# Side-chain changes at the interface of an antibody Fv and an AsnC-family regulator

The starting design was an antibody Fv whose heavy chain (HC) and light chain (LC) loops closed around a helix end and the adjoining loop of an AsnC-family transcriptional regulator from Aliiruegeria. All structures and outcomes described here came from modelling and have not been checked by experiment.

Target sequence: MNNCVFVQIRCAPGTTYEVADAIALREIHSELFSTSGEYDLLLKLYVPEGADVGHYINENVACIPNVQRTLTTMTFRAF

Starting design: VH: EVQLQESGPSLVKPSQTLSLTCSVTGDSSEIILLSWIRKFPGNKLEYMGYILSSGRTSYHPSLKSRISITRDTSKNQYYLQLNSVTTEDTATYYCASLMRGVWGAGTTVTVSS VL: DIVLTQSPATLSVTPGDSVSLSCRASQSVGTFLHWYQQKSHESPRLLIKYASQLFSGIPSRFSGSGSGTDFTLSINSVETEDFGMYFCQQNYGSLVTFGGGTKLEIK

Computed backbone of the complex, before any changes:
């Protein structure tokens, strides 16, 4: 199991950059992009070893103001 | 490991531009976001703003009209400019990566004629 | 702006005492509240992240608690090197703010 996780984030209308700034200030991301489609941001991060992935995302990302929805994709192998 | 160190003038005259440099030694890839913070006489801390590795910046609203934060990736340096300074800008200035617990030693700037 | 109000402004204690420092936020910051120590002529030192997570290298006599608007930094059995300023800092939204600080001084 790889500790690299991708999180798609849906933001309240007009708040995407505020949410991006809030994520950046936590200094947890590896990469962060704005995206088109149903979600507004794509976050790549590494979950600390031993941490519960679901709890980590809830505590660090989902609680951020204006986050409406998250979709977490766990990864298994890098090529 | 990464270390930060501020440098620049210790005395600046009112109405001039304050220019400071933050130099990074060690593993500079550990810096995701570089912040500037200042401590006024009386121990009040003020967050001034940040710059991301992408170059995106964000500034404190009260400083937005006169602050600029930039970087030079080839030199592993970050820069703070504060225009039109007054005596109220007298403070100790720090660069930091807050959530990694890394702070420069600080540099004291006095704004005086 | 989210205002962080620290109390008391000054706390005078004898080494060996246990103390609690308060930080109150003007609106909920969840657990995005952090604690720093700053001694004279030194840079701030990160003690506690995310309300309760002890930072690497910080002695276990330090602990943090709280969420939402009320936060506490506790020091079990204060040591002589613990005297100095303590600040809380929040990064809940897109603007970072610091508390006004609590001075911990020898009685």
């Amino acid at each position: 199991m790889n500790n690299c996780v991708f999180v798609q984030i849906r933001c309240a209308p007009g708040t995407t950059y505020e949410v991006a700034d809030a994520i950046a200030l936590r200094e947890i991301h590896s990469e962060l992009f704005s995206t088109s489609g149903e979600y507004d941001l794509l976050l790549k991060l590494y979950v600390p070893e031993g941490a519960d992935v679901g709890h980590y995302i809830n505590e660090n990302v989902a609680c951020i103001p204006n986050v409406q929805r998250t979709l977490t994709t766990m990864t298994f192998r890098a090529f | 490991e990464v270390q930060l160190q501020e440098s620049g003038p210790s005395l600046v005259k009112p109405s001039q531009t304050l220019s400071l440099t933050c130099s990074v030694t060690g593993d500079s890839s550990e810096i995701i976001l570089l912040s500037w913070i200042r401590k006024f006489p009386g121990n009040k801390l003020e967050y001034m703003g940040y710059i991301l590795s992408s170059g995106r910046t964000s500034y404190h609203p009260s400083l937005k009209s006169r602050i600029s934060i930039t970087r030079d990736t080839s030199k592993n340096q970050y820069y703070l400019q504060l225009n039109s300074v007054t005596t109220e800008d007298t403070a100790t200035y720090y660069c930091a990566s807050l959530m990694r617990g890394v702070w420069g030693a600080g540099t004291t700037v006095t704004v005086s004629s | 702006d989210i205002v962080l109000t620290q109390s008391p402004a000054t706390l005078s204690v004898t080494p060996g005492d246990s103390v609690s420092l308060s930080c109150r936020a003007s609106q909920s910051v969840g657990t995005f509240l952090h604690w720093y120590q700053q001694k004279s002529h030194e840079s701030p030192r990160l003690l506690i992240k995310y309300a309760s997570q002890l930072f690497s290298g910080i002695p276990s006599r330090f602990s943090g608690s709280g969420s939402g608007t009320d936060f506490t930094l506790s020091i079990n059995s204060v040591e002589t090197e613990d005297f100095g300023m303590y600040f809380c800092q929040q990064n809940y939204g897109s603007l970072v703010t610091f508390g006004g600080g609590t001075k911990l001084e020898i009685k």

Numbering is sequential along each chain, and residues without an HC or LC label belong to the target. HC Ser97 and the backbones of HC Leu98 and HC Met99 hydrogen-bonded to Glu27. HC Leu33, HC Tyr50 and LC Val96 surrounded Leu25, HC Arg56 formed a salt bridge with Asp21, and LC Phe32 lay against Arg26. Each variant was compared with the parent sequence, the best design at that point.

## The helix end and the Glu27 loop

The first variant changed HC leucine 52 to tyrosine, LC phenylalanine 32 to asparagine and LC glycine 93 to leucine, and was predicted to improve binding. HC Tyr52 kept the contact with Ala24, while LC Leu93 only grazed Leu25 and Pro65. LC Asn32 exchanged packing against Arg26, Asn60 and Cys63 for a hydrogen bond to Arg26. No single change could be credited, and all three entered the parent sequence.

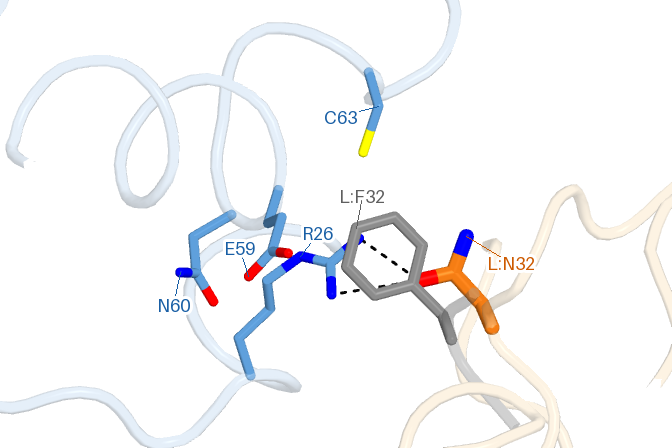
LC phenylalanine 32 to asparagine beside Arg26, Glu59, Asn60 and Cys63, with the old side chain gray, the new one orange and the target blue. Throughout, dashed lines are the polar contacts of just the one model drawn; the text counts only contacts that most of the models share.

Changing HC serine 97 to arginine was predicted to impair binding. The serine's hydrogen bond to Glu27 disappeared, and the arginine scarcely reached that carboxylate despite its complementary charge. The position probably suited a short donor better than a long one.

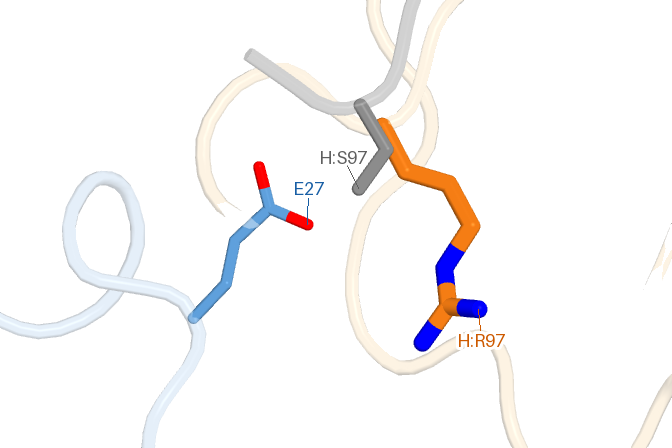
HC serine 97 to arginine, shown with target Glu27.

HC leucine 33 to histidine, HC arginine 56 to asparagine and LC leucine 93 to valine together left predicted binding about the same. The Asp21 salt bridge and the bond from HC Ser97 to Glu27 were lost. HC His33 gave up Leu25 but bonded to the Ala24 backbone, LC Val93 rested on Pro65, and HC Tyr52 engaged His29. These gains may have offset the losses, and the parent sequence was retained.

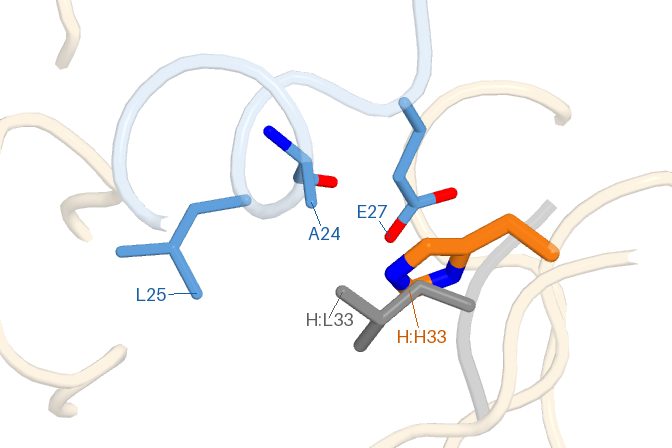
HC leucine 33 to histidine, shown with target Ala24, Leu25 and Glu27.

Predicted binding was impaired by changing HC leucine 98 to proline. Proline has no backbone amide hydrogen, which plausibly explained the loss of this position's bond to Glu27. The neighbouring bond from HC Ser97 went with it.

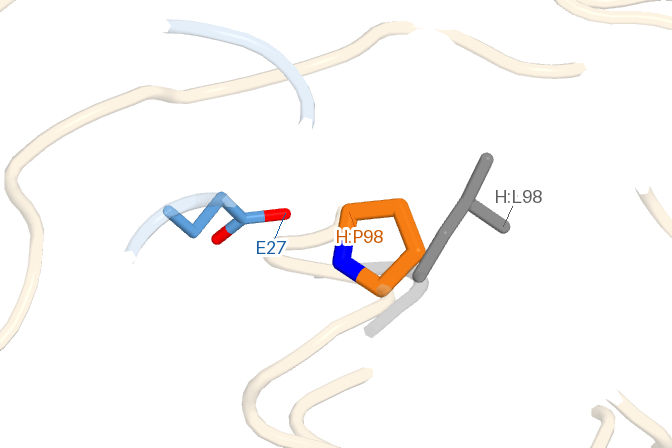
HC leucine 98 to proline, shown with target Glu27.

A variant combining HC isoleucine 32 to leucine, HC leucine 98 to histidine and LC valine 96 to tyrosine was predicted to impair binding severely. The original residues had contacted Glu27 or Leu25, but the variant could not be placed reliably on the target, so its contacts offered no explanation.

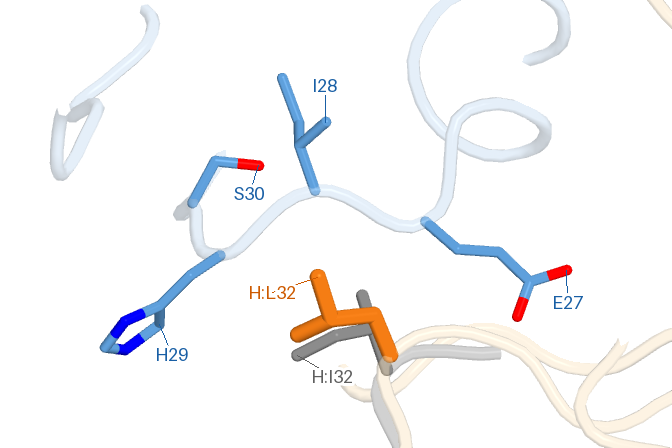
HC isoleucine 32 to leucine near target Glu27, Ile28, His29 and Ser30, with the variant overlaid on the earlier design's pose.

HC isoleucine 32 to proline, LC tyrosine 50 to phenylalanine and LC serine 94 to aspartate were together predicted to impair binding. HC Pro32 lost touch with Glu27, and LC Phe50 packed against Ile28 instead of Arg26. LC Asp94 put a negative charge beside Asp21, where the serine had been neutral, and repulsion may have contributed.

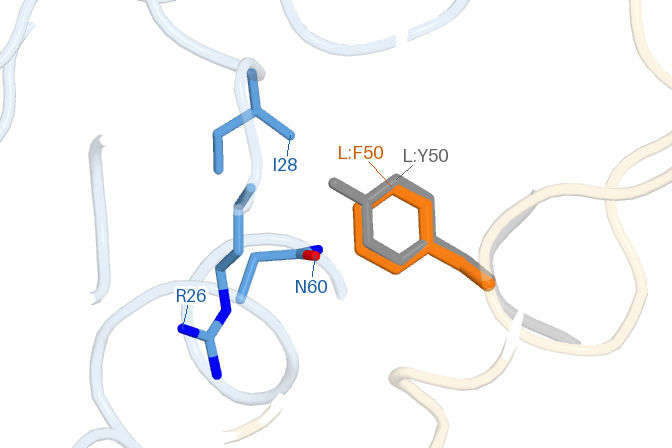
LC tyrosine 50 to phenylalanine near target Arg26, Ile28 and Asn60, with the old binder overlaid on the new pose.

## The target strand and the Asp21 flank

Changing HC serine 53 to tyrosine was predicted to improve binding. The serine had made no lasting contact, whereas the tyrosine lay against Glu31 and hydrogen-bonded to the Leu32 backbone. A long aromatic side chain with a polar tip apparently extended the interface onto this strand. LC Gln53 also gained a bond to Glu59, and the variant became the parent sequence.

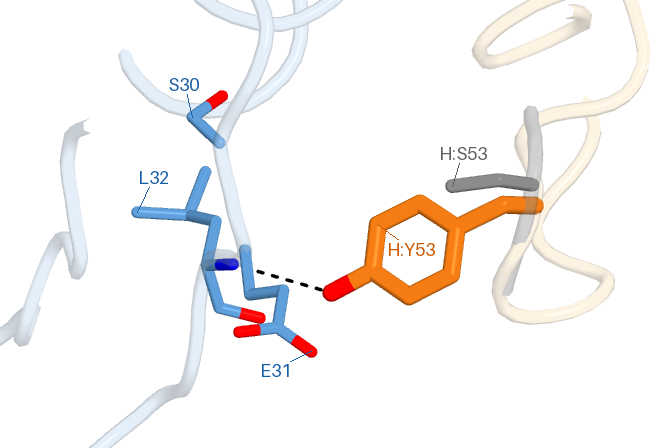
HC serine 53 to tyrosine, shown with target Ser30, Glu31 and Leu32.

Combining HC tyrosine 52 to asparagine, HC tyrosine 53 to serine and LC valine 96 to leucine was predicted to impair binding. The strand contacts vanished, and LC Leu96 met Leu25 only lightly. HC Asn52 left Ala24 to bond with Asp21, while HC Tyr50 lost its own bond to that residue.

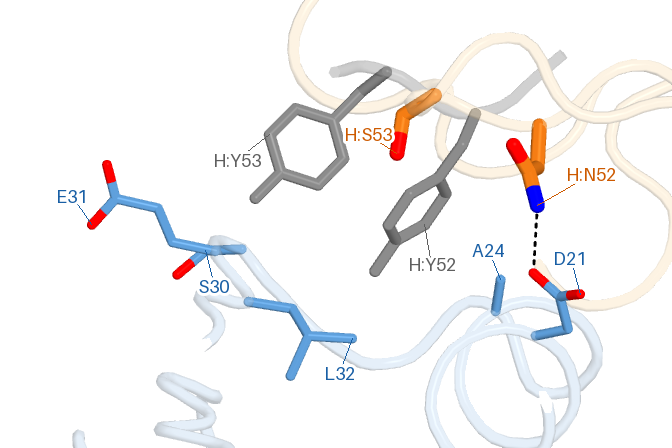
HC tyrosine 52 to asparagine and HC tyrosine 53 to serine, shown with target Asp21, Ala24, Ser30, Glu31 and Leu32.

With HC tyrosine 50 to methionine, HC tyrosine 53 to asparagine and LC serine 94 to tyrosine, predicted binding was essentially unchanged. The strand contacts were again lost, and HC Met50 packed against Asp21 and Leu25 without the former hydrogen bond. However, LC Tyr94 covered Glu18 as well as Asp21, and HC Tyr52 bonded to Asp21 and the Ala20 backbone. The helix contacts perhaps compensated, but the changes were not adopted.

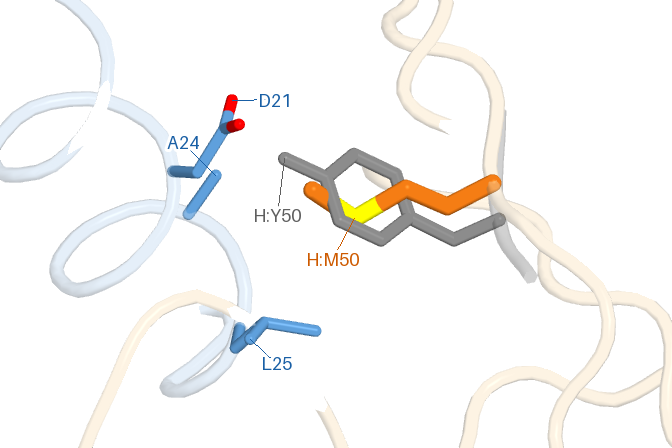
HC tyrosine 50 to methionine, shown with target Asp21, Ala24 and Leu25.

## Glu59 and the flanking aromatic residues

HC isoleucine 32 to valine, LC glutamine 53 to arginine and LC leucine 95 to threonine were jointly predicted to improve binding. LC Arg53 replaced a hydrogen bond to Glu59 with a salt bridge, although it also approached the positive Arg26. HC Val32 brushed Ile28 as the isoleucine had, and LC Thr95 came into faint contact with Leu25. The salt bridge was a plausible but unisolated cause, and all three changes joined the parent sequence.

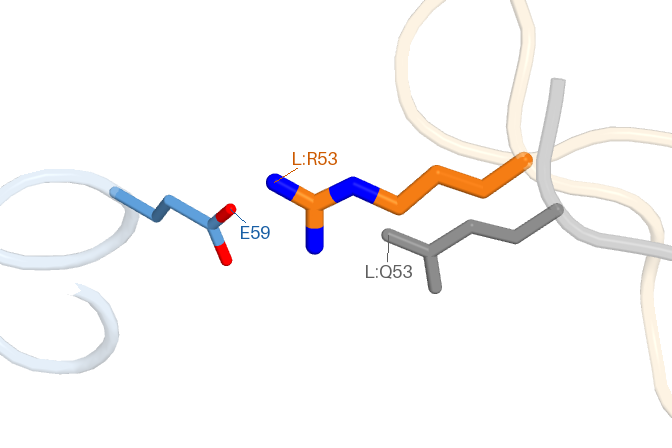
LC glutamine 53 to arginine, shown with target Glu59.

Impaired binding was predicted for HC tyrosine 52 to leucine, HC tyrosine 53 to serine and HC arginine 56 to tyrosine. HC Leu52 still covered Ala24, but HC Ser53 fell short of the strand, and HC Tyr56 could not reproduce the salt bridge with Asp21. Contacts on both sides of HC position 52 were thus removed at once.

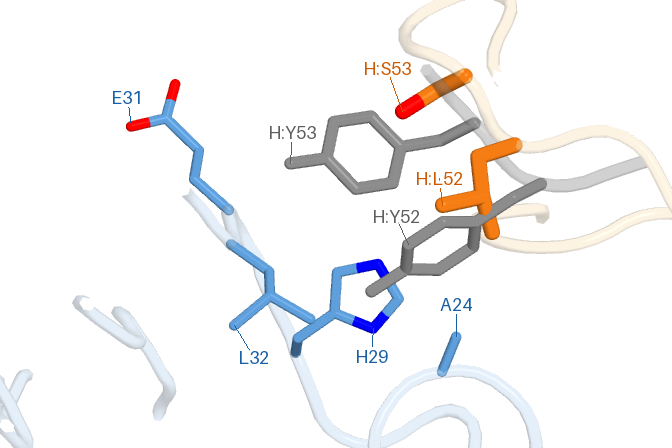
HC tyrosine 52 to leucine and HC tyrosine 53 to serine, shown with target Ala24, His29, Glu31 and Leu32.

Changing HC tyrosine 52 to arginine, LC tyrosine 50 to leucine and LC tyrosine 92 to threonine was predicted to impair binding greatly. HC Arg52 kept Ala24 and added a salt bridge with Asp21, but the smaller LC residues no longer packed against Arg26 and Pro65, respectively. The new charge pair seemingly could not make up for the missing aromatic surface.

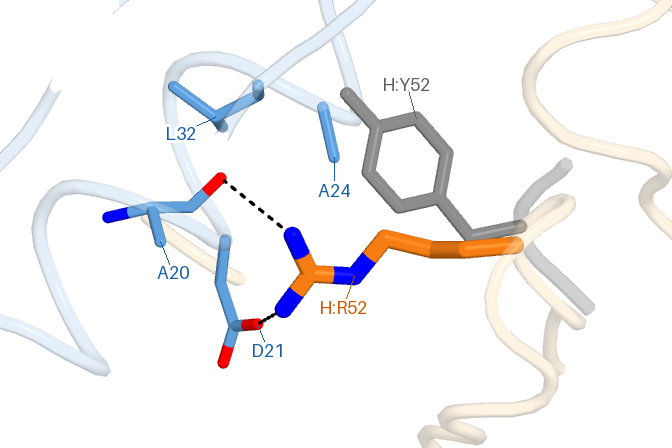
HC tyrosine 52 to arginine, shown with target Ala20, Asp21, Ala24 and Leu32.

## The His29 rim and the Arg26 face

Changing HC glutamate 30 to leucine made little difference to predicted binding. The glutamate had no persistent partner and the leucine merely skimmed His29, consistent with a peripheral position. The parent sequence stayed as it was.

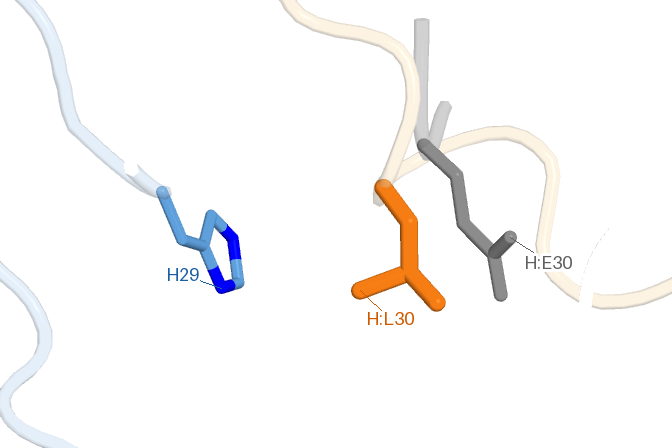
HC glutamate 30 to leucine, shown with target His29.

HC valine 32 to serine, HC serine 97 to proline and LC tyrosine 50 to histidine were predicted to impair binding markedly. HC Ser32 made only a marginal contact with Ala24, and HC Pro97 could not donate a hydrogen bond to Glu27. LC His50 bonded to the Arg26 backbone but packed against Ile28, and HC Met99 also came away from Arg26. Disruption around these adjacent target residues was a likely cause.

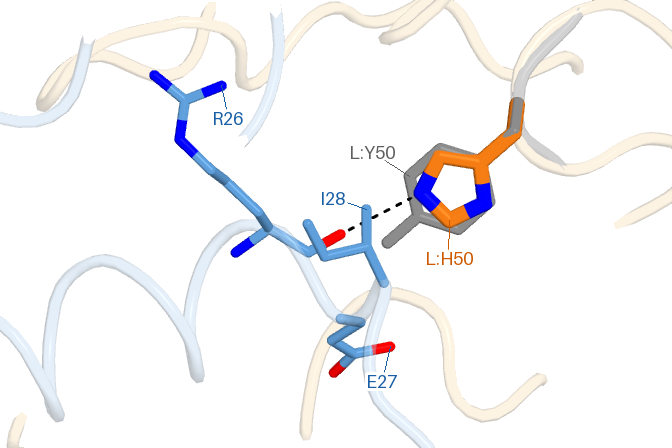
LC tyrosine 50 to histidine near target Arg26, Glu27 and Ile28, with the old binder overlaid on the new pose.

A variant with HC glutamate 30 to leucine, HC serine 54 to asparagine and LC glycine 30 to serine was predicted to improve binding, and became the parent sequence. None of these positions held a stable target contact before or after, so any effect was presumably indirect. HC Val32 settled against Glu27 and His29, and HC Tyr52 bonded to His29, while LC Asn32 lost its bond to Arg26. The leucine had been neutral alone, and the contacts did not identify the change responsible.

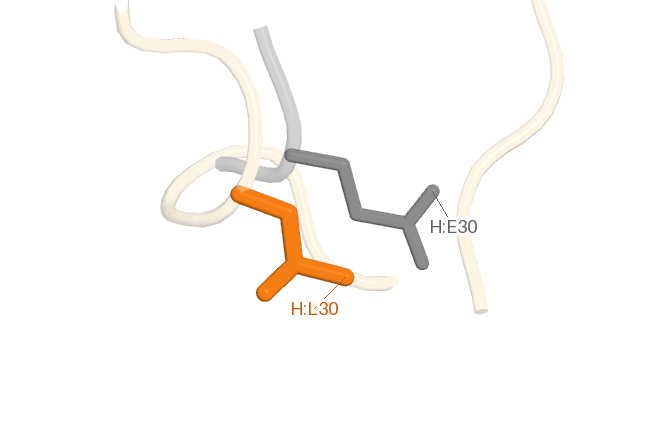
HC glutamate 30 to leucine, with no target residue close enough to be drawn.

A large impairment of binding was predicted for HC tyrosine 52 to serine, LC asparagine 32 to tyrosine and LC serine 94 to tyrosine. The new LC tyrosines gained packing, LC Tyr32 against Arg26 and LC Tyr94 against Glu18 and Asp21. HC Ser52, however, reached neither Ala24 nor His29, HC Leu33 left Leu25, and LC Arg53 lost a bond to the Glu59 backbone. Lost bulk at HC position 52 may have mattered, although it was not tested alone.

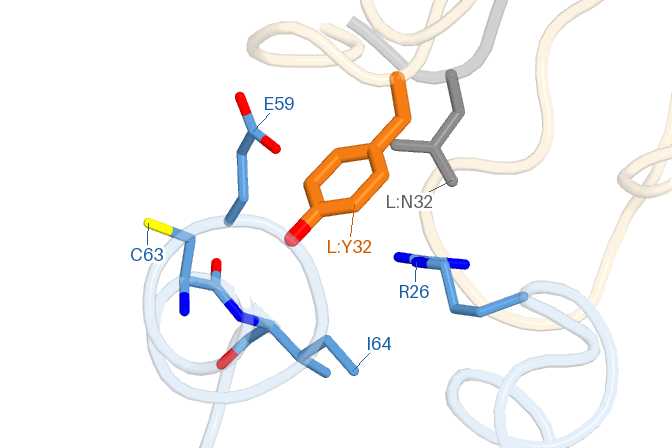
LC asparagine 32 to tyrosine, shown with target Arg26, Glu59, Cys63 and Ile64.

## The interface as a whole

The best design was the parent sequence that had acquired HC Leu30, HC Asn54 and LC Ser30. It also carried HC Val32, Tyr52 and Tyr53, and LC Asn32, Arg53, Leu93 and Thr95. Its interface was modelled with confidence, and it was predicted to bind far better than the starting design.

Final design: VH: EVQLQESGPSLVKPSQTLSLTCSVTGDSSLIVLLSWIRKFPGNKLEYMGYIYYNGRTSYHPSLKSRISITRDTSKNQYYLQLNSVTTEDTATYYCASLMRGVWGAGTTVTVSS VL: DIVLTQSPATLSVTPGDSVSLSCRASQSVSTNLHWYQQKSHESPRLLIKYASRLFSGIPSRFSGSGSGTDFTLSINSVETEDFGMYFCQQNYLSTVTFGGGTKLEIK

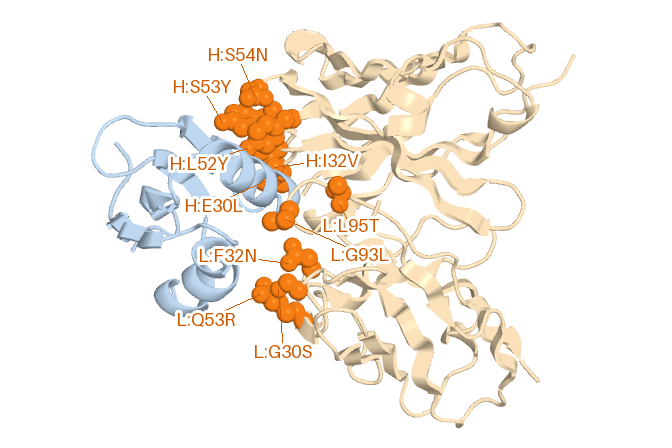
The final complex, with the target pale blue, the binder pale orange and side chains that differ from the start as orange spheres.

At the centre, the predictions favored a short donor at HC position 97 and free backbone amides at HC positions 98 and 99 for Glu27. Leu25 remained enclosed by the largely nonpolar HC Leu33, HC Tyr50 and LC Val96. Around this core, they favored tyrosine at HC position 53 for Glu31 and Leu32, the only gain traced to a single change. Combined changes supported tyrosines at HC position 52 for Ala24 and His29, LC position 50 for Arg26 and LC position 92 for Pro65. Arginines at LC position 53 and HC position 56 suited Glu59 and Asp21, although the latter was replaceable in one combination.

The predictions disfavored arginine at HC position 97 and proline in the Glu27-binding loop. Less directly, they argued against an acidic residue facing Asp21 and against shrinking the tyrosines at HC position 52 and LC positions 50 and 92.